# Designing a minibinder for a DUF5606 protein

The target is a DUF5606 domain-containing protein from Bacteroidota, and the sequence shown may be one domain of it. The binder is a helical miniprotein of 89 residues.

Target sequence: MTLNKILSVSGKPGLYRYVAKARNGMIIEPLAGGGKLSIPMNSHVSTLADISIYTNGGEKPLHEVLDAACEHDQAIRALNIKKDTQQVQELFRQIVPDYQEHRVYLNDMQKVMRWYVLLRDAGIDSFAPETPTEGVDQS

Starting binder: SNEEKEELIEFLEQLAKVYIEKGYVPPDKEEMFKEIFNFIKKLLENVKSREDLKKVEKELEKLASNPKIYGMIRTFSRLILMTVERVLQ

The site includes the target's strand residues Y18, K21 and M26, its loop residues R23 and M41 to H44, and its helical residues N4, K5 and D50. The binder faces it mainly with helices 1 and 4.

All structures, and all gains, losses and ties, are computed rather than measured. Each trial mutates the working design, the best binder so far, and is compared with it.

## Trial 1: F11->N

Problem: Binder F11, in helix 1, packs against target K21, M26 and M41. Is F11->N predicted to weaken binding?

Solution: Yes, greatly, and the mutation is dropped. The variant has no reliable modelled placement on the target. Small, polar asparagine probably cannot replace a ring lying against two methionines and a lysine's hydrocarbon stem.

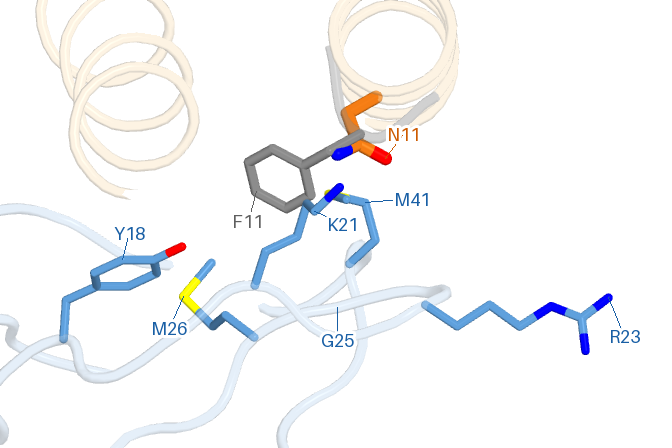
F11->N near target K21, M26 and M41, with the old side chain gray, the new one orange and target residues blue. These views use one predicted model apiece and draw its polar contacts as dashes; the description keeps to bonds found in a majority of the models.

## Trial 2: R74->V

Problem: Binder R74, in helix 4, forms a salt bridge with target D50. What happens to predicted binding with R74->V?

Solution: It deteriorates, so R74 stays. How the variant docks is uncertain, but valine lacks both the charge and the reach to pair with an aspartate, which may explain the loss.

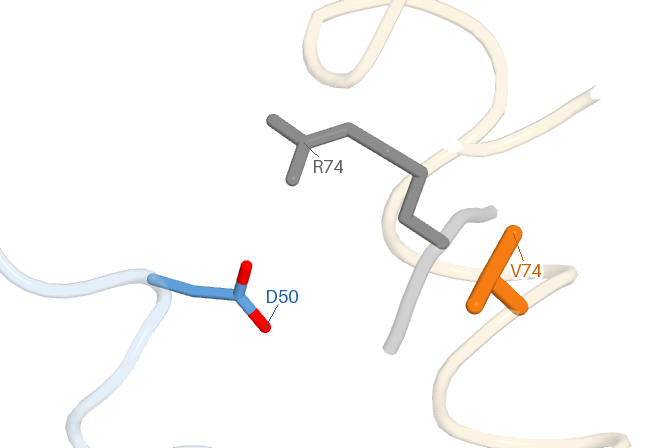
R74->V near target D50, with the variant laid onto the earlier design's pose.

## Trial 3: Q14->M/M82->T

Problem: Binder Q14, in helix 1, hydrogen-bonds to the backbone of target R23 and touches target M41. Binder M82, in helix 4, rests on target K5 and Y18. Would Q14->M/M82->T be expected to raise or lower binding?

Solution: Lower it sharply, and neither mutation is kept. No dependable arrangement emerges. Methionine gives up a side-chain hydrogen-bond donor and threonine shortens a nonpolar contact, so either could be responsible.

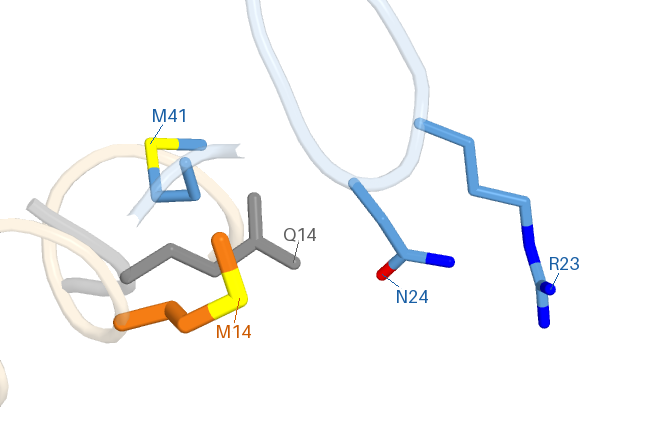
Q14->M near target R23, N24 and M41, with the variant laid onto the earlier design's pose.

## Trial 4: F11->N/L79->I

Problem: Binder F11 lies against target K21, M26 and M41, while binder L79, in helix 4, only grazes target L7 and M26. Is the prediction for F11->N/L79->I better, worse or a tie?

Solution: Far worse, with no trustworthy docking, and the pair is discarded. F11->N alone already causes a large predicted loss. L79->I does not rescue it, and its own effect is unknown.

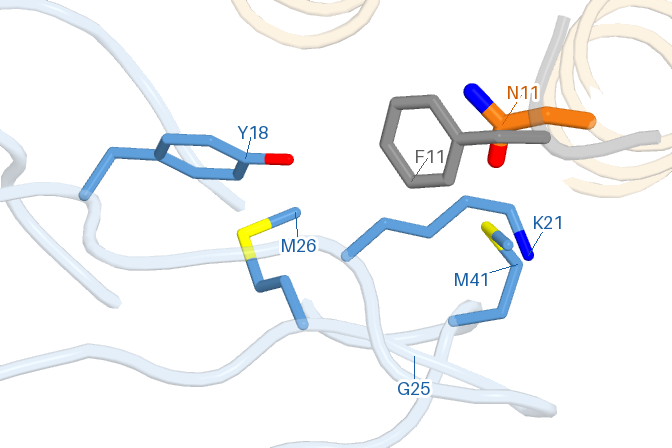
F11->N near target Y18, K21, M26 and M41.

## Trial 5: F11->Y/E85->D

Problem: Binder F11 contacts target K21, M26 and M41, and binder E85, in helix 4, forms a salt bridge with target K5. Would you expect a stronger or weaker binder from F11->Y/E85->D?

Solution: A much weaker one is predicted, so both original residues stay. The complex cannot be modelled with confidence. Tyrosine may push a hydroxyl into nonpolar surroundings, or the shorter aspartate may miss the lysine. This trial cannot separate the two.

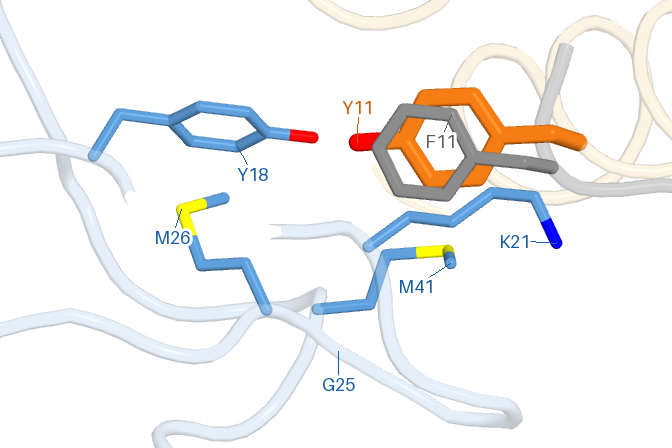
F11->Y near target Y18, K21, M26 and M41.

## Trial 6: Y70->K

Problem: Binder Y70, in the loop before helix 4, makes no lasting contact with the target. Does Y70->K give better predicted affinity?

Solution: Yes, and it enters the working design. K70 has no stable target contact either, but binder L15 now packs on target M41 and binder M72 on target H44. The benefit appears indirect, perhaps through a shift in the loop that seats the helices better.

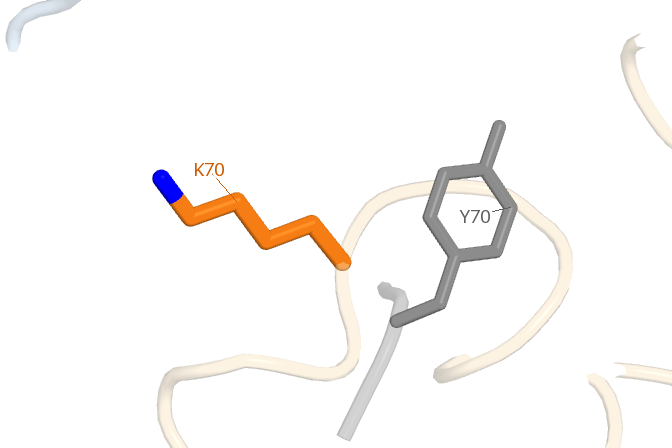
Y70->K, with no target residue close enough to be drawn.

## Trial 7: M82->F

Problem: Binder M82 leans on target K5 and Y18. Does M82->F make a weaker binder in the predictions?

Solution: Yes, so methionine stays. F82 touches the same residues, but binder R78 loses its packing against target D50. A rigid ring may fit less easily than flexible methionine and disturb its neighbour a helical turn away.

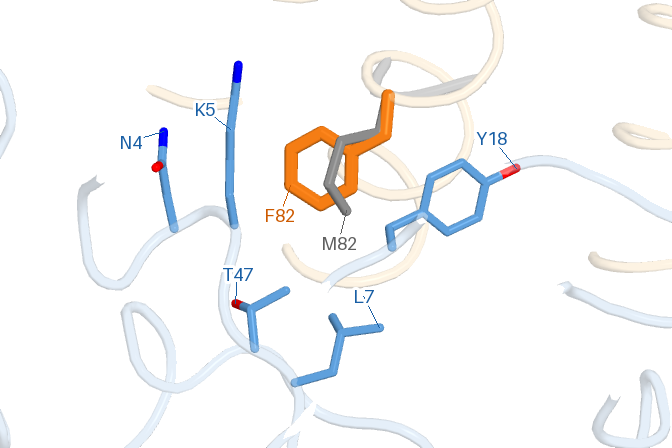
M82->F near target K5, L7 and Y18.

## Trial 8: R78->K/R86->M

Problem: In helix 4, binder R78 packs on target N4, T47 and D50 and forms a salt bridge with that aspartate. Binder R86 hydrogen-bonds to the backbone of target V19. How does predicted binding respond to R78->K/R86->M?

Solution: It improves, and both mutations are carried forward. K78 keeps the salt bridge and hydrogen-bonds to target N4 and T47, while M86 packs on target Y18 and V19. Binder Y24 gains a hydrogen bond to the backbone of target N42. In exchange, binder R74 stops packing on target D50, and binder T75 loses its hydrogen bond to that residue and its contact with target S46.

Lysine's compact tip plausibly suits the polar cluster, and methionine the nonpolar strand surface, but neither can be credited alone.

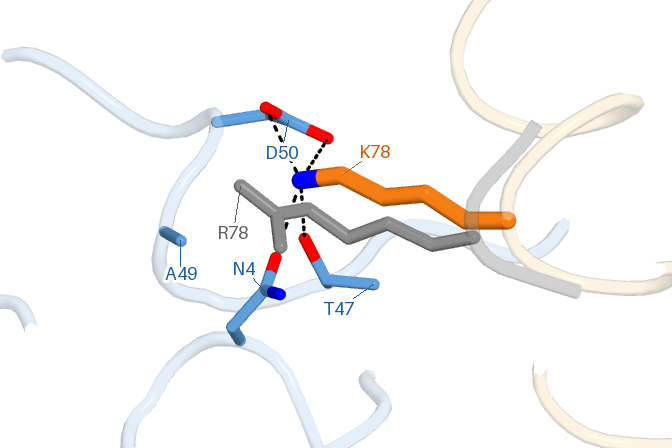
R78->K near target N4, T47 and D50.

## Trial 9: L15->I

Problem: Binder L15, in helix 1, sits against target M41. Should L15->I raise or lower predicted binding?

Solution: Lower it substantially, and leucine is retained. I15 still touches target M41, so the contacts do not explain the drop. Isoleucine branches closer to the backbone, which may upset the helix's packing.

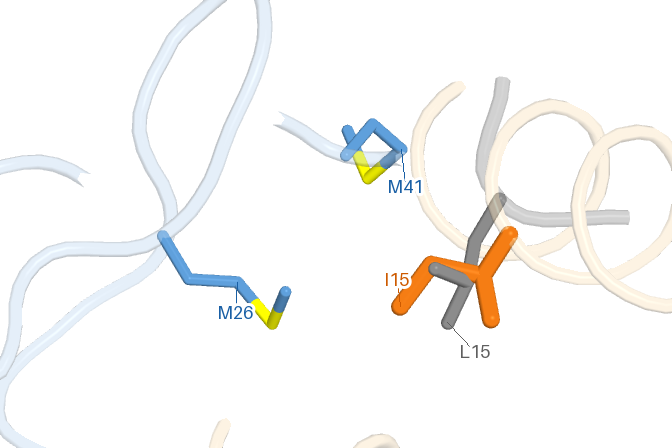
L15->I near target M26 and M41.

## Trial 10: M82->F

Problem: In the current working design, binder M82 packs on target L7 and Y18. Would you tag the prediction for M82->F here as better, worse or a tie?

Solution: Worse, this time by a wide margin, and it is set aside. F82 meets target K5, Y18 and T47 but no longer L7. The ring seems unable to settle where methionine does, and new contacts elsewhere do not compensate.

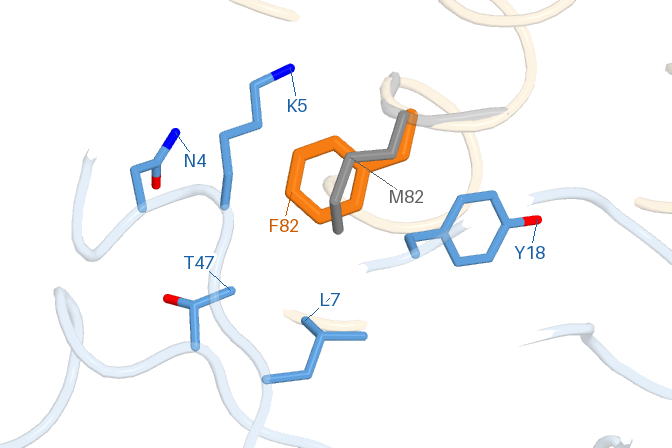
M82->F near target K5, L7, Y18 and T47.

## Trial 11: Q14->K

Problem: Binder Q14 hydrogen-bonds to the backbone of target R23 and rests on target M41. Is the Q14->K variant predicted to be stronger or weaker?

Solution: Stronger, and it becomes the working design. K14 makes the same contacts, so they leave the gain unexplained. Its charged amine may be a better donor to the backbone carbonyl, while its hydrocarbon stem still suits the methionine.

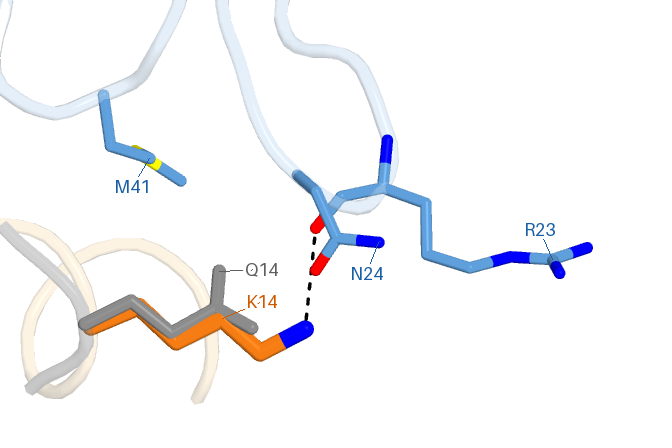
Q14->K near target R23, N24 and M41.

## Trial 12: G71->A

Problem: Binder G71, in the loop leading into helix 4, has no consistent target contact. Does G71->A bring better computed affinity?

Solution: No, far poorer, so glycine stays. A71 touches target D50, but binder Y24 stops packing on target N42, and binder T75 loses both its packing and its backbone hydrogen bond with target V45. The added methyl may prop the surfaces apart or restrict the loop's shape.

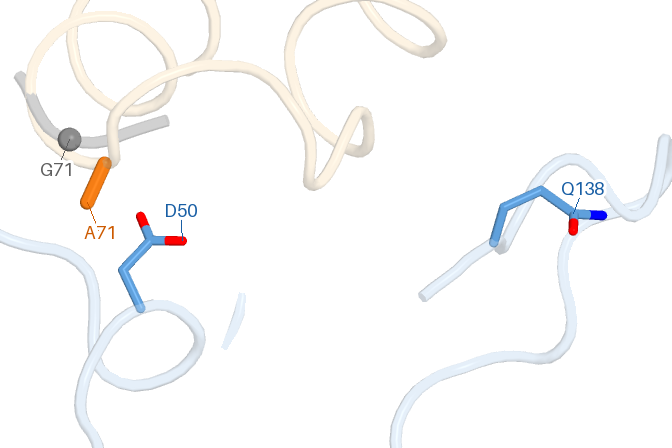
G71->A near target D50 and Q138.

## Trial 13: Y24->W

Problem: Binder Y24, in the loop after helix 1, packs on target N42 and H44 and hydrogen-bonds to the backbone of the former. Is Y24->W expected to weaken binding?

Solution: No, the prediction is about equivalent, and the working design keeps tyrosine. W24 preserves the packing without the hydrogen bond. Binder L8 gains contact with target K21, while binder T75 loses its hold on target V45. These changes may roughly cancel, with either ring able to cover the target loop.

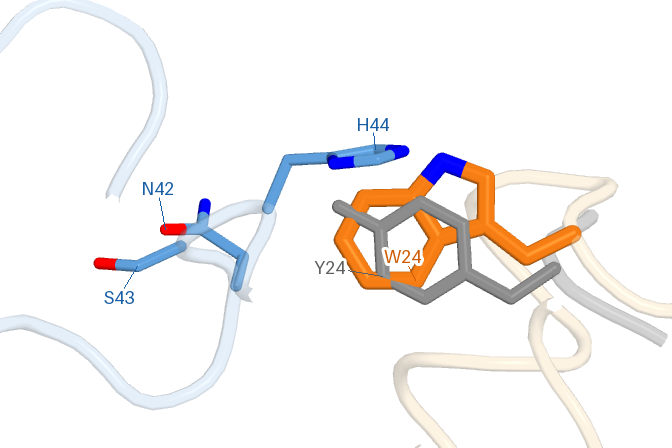
Y24->W near target N42, S43 and H44.

## Trial 14: M82->H

Problem: Binder M82 now nestles against target K5, L7 and Y18. What becomes of predicted binding with M82->H?

Solution: It deteriorates severely, and the mutation is dropped. The variant finds no convincing position on the target. Histidine is rigid like phenylalanine and also polar, probably a poor match for this largely nonpolar spot.

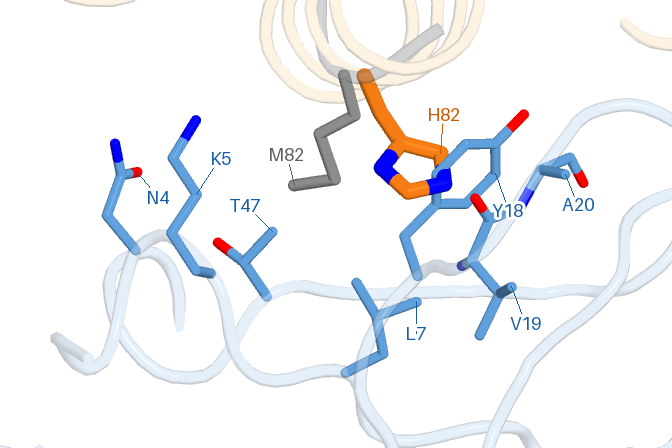
M82->H near target K5, L7 and Y18, with the variant laid onto the earlier design's pose.

## Trial 15: E7->M/K70->R

Problem: Binder E7, in helix 1, forms a salt bridge with target K21, and binder K70 makes no persistent target contact. Would E7->M/K70->R be expected to raise or lower binding?

Solution: Lower it greatly, and neither is adopted. The binding geometry is uncertain. Methionine removes the lysine's polar partner, but position 70 has already mattered without touching the target, so arginine could also be responsible.

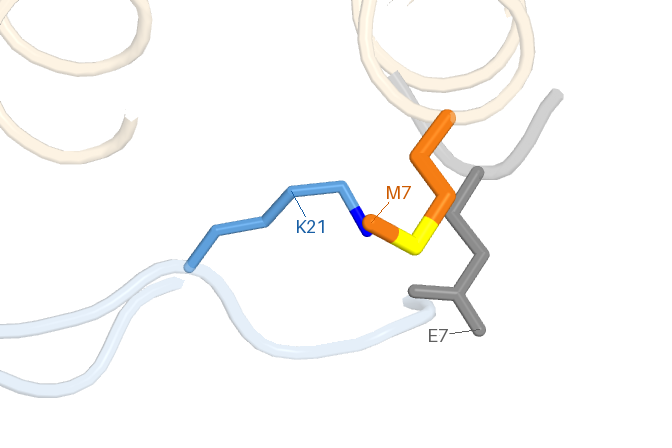
E7->M near target K21.

## Trial 16: E7->Q

Problem: Binder E7 pairs its negative charge with target K21. Is the computed result for E7->Q better, worse or a tie?

Solution: A tie, so E7 remains. Q7 replaces the salt bridge with a hydrogen bond to the same lysine. A polar partner of similar length appears sufficient, even without the charge.

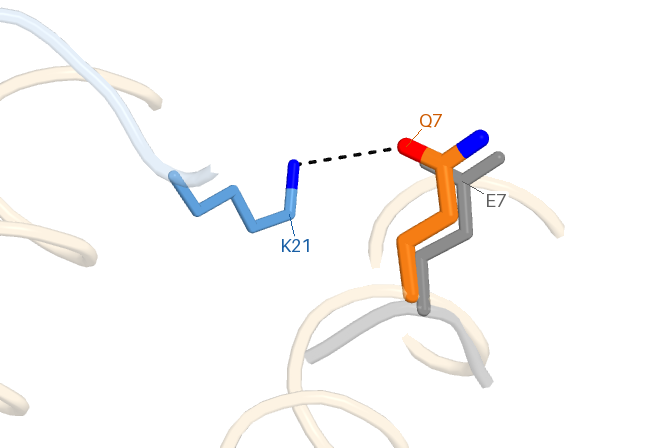
E7->Q near target K21.

## Trial 17: M72->I/T83->E

Problem: In helix 4, binder M72 packs on target H44. Binder T83 hydrogen-bonds to target Y18 and packs on target Y18 and K21. Should M72->I/T83->E yield a stronger or weaker predicted binder?

Solution: Much weaker, and both are discarded. I72 only brushes target H44 and V45. E83 keeps threonine's contacts and adds a salt bridge and a backbone hydrogen bond with target K21. Lost packing at 72 or the cost of burying a charge at 83 might outweigh those additions.

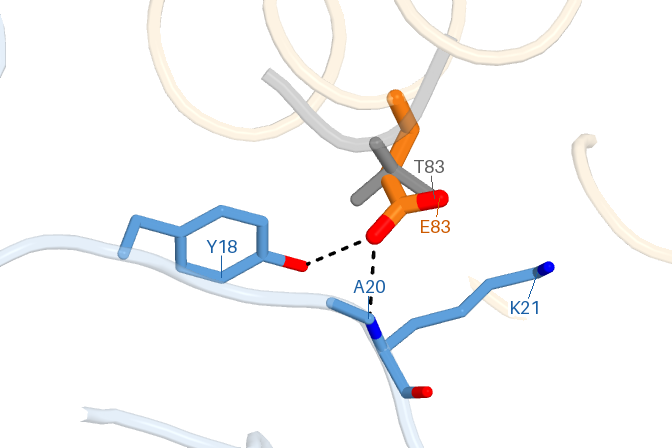
T83->E near target Y18, A20 and K21.

## Trial 18: K22->I

Problem: Binder K22, in helix 1, lies against target N42. Does K22->I have better predicted affinity than the working design?

Solution: No, much poorer, and lysine stays. I22 still touches target N42, but binder T75 stops packing on target V45 and binder M86 on target Y18. These distant losses suggest that the branched, nonpolar side chain shifts how the whole binder sits.

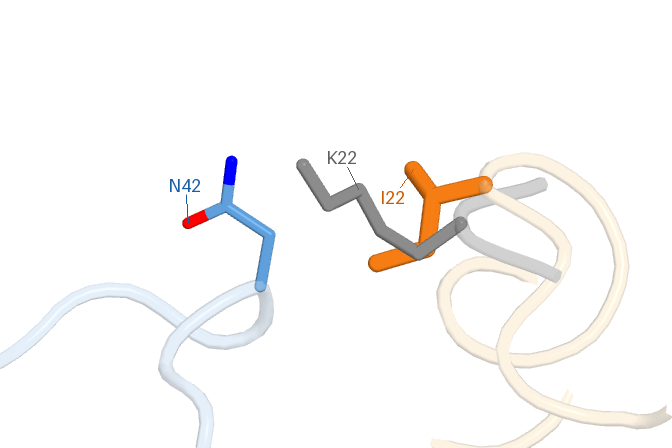
K22->I near target N42.

## Trial 19: T83->I

Problem: Binder T83 packs on target Y18 and K21 and hydrogen-bonds to that tyrosine. Is T83->I predicted to weaken binding?

Solution: Yes, greatly, so threonine is retained. I83 keeps the packing but loses the hydrogen bond. Binder L79 also loses contact with target Y18, and binder T75 its packing on target V45. Threonine's small size and hydroxyl may both matter, since the glutamate variant keeps the hydrogen bond yet fares poorly, albeit alongside another mutation.

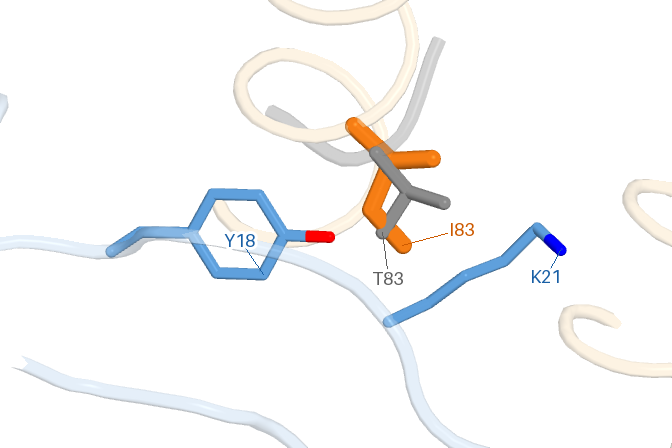
T83->I near target Y18 and K21.

## The overall best design

The best design comes from trial 11 and carries Q14->K/Y70->K/R78->K/R86->M. It is predicted to bind far better than the start, with a confidently modelled interface.

Final binder: SNEEKEELIEFLEKLAKVYIEKGYVPPDKEEMFKEIFNFIKKLLENVKSREDLKKVEKELEKLASNPKIKGMIRTFSKLILMTVEMVLQ

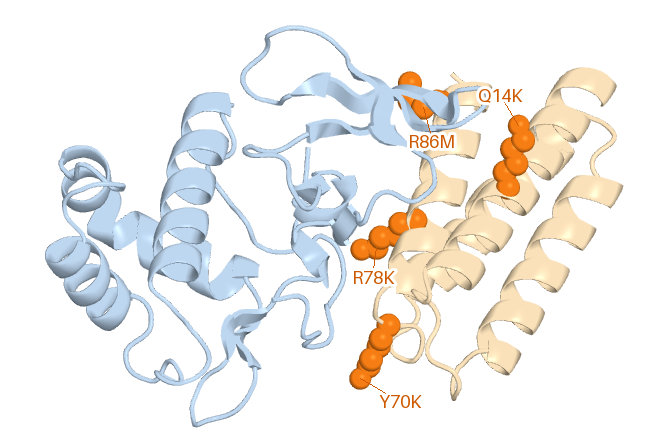
The whole final complex, with the target pale blue, the binder pale orange and side chains that differ from the start as orange spheres.

## What this target wants from a binder

On helix 1, the predictions favor nonpolar packing around target M41, supplied by binder F11, L15 and V18. They also favor lysine at binder 14 for the backbone of target R23, and glutamate or glutamine at binder 7 for target K21. Binder K22 and an aromatic ring at 24 cover target N42, with the ring also reaching target H44.

On helix 4, they favor flexible methionine at binder 82 and small, polar threonine at 83 against target Y18, flanked by binder L79 and M86. Positively charged binder R74 and K78 meet target D50, although K78 and M86 are supported only as a pair. Binder M72, T75 and E85 complete the modelled interface at target H44, V45 and K5. In the preceding binder loop, lysine at 70 and glycine at 71 are preferred despite making no lasting target contact.

The predictions argue against asparagine at binder 11, valine at 74, rings at 82, alanine at 71, and isoleucine at 15, 22 or 83. A new contact alone is no reason to keep a mutation, because several variants gain one while their predicted binding falls.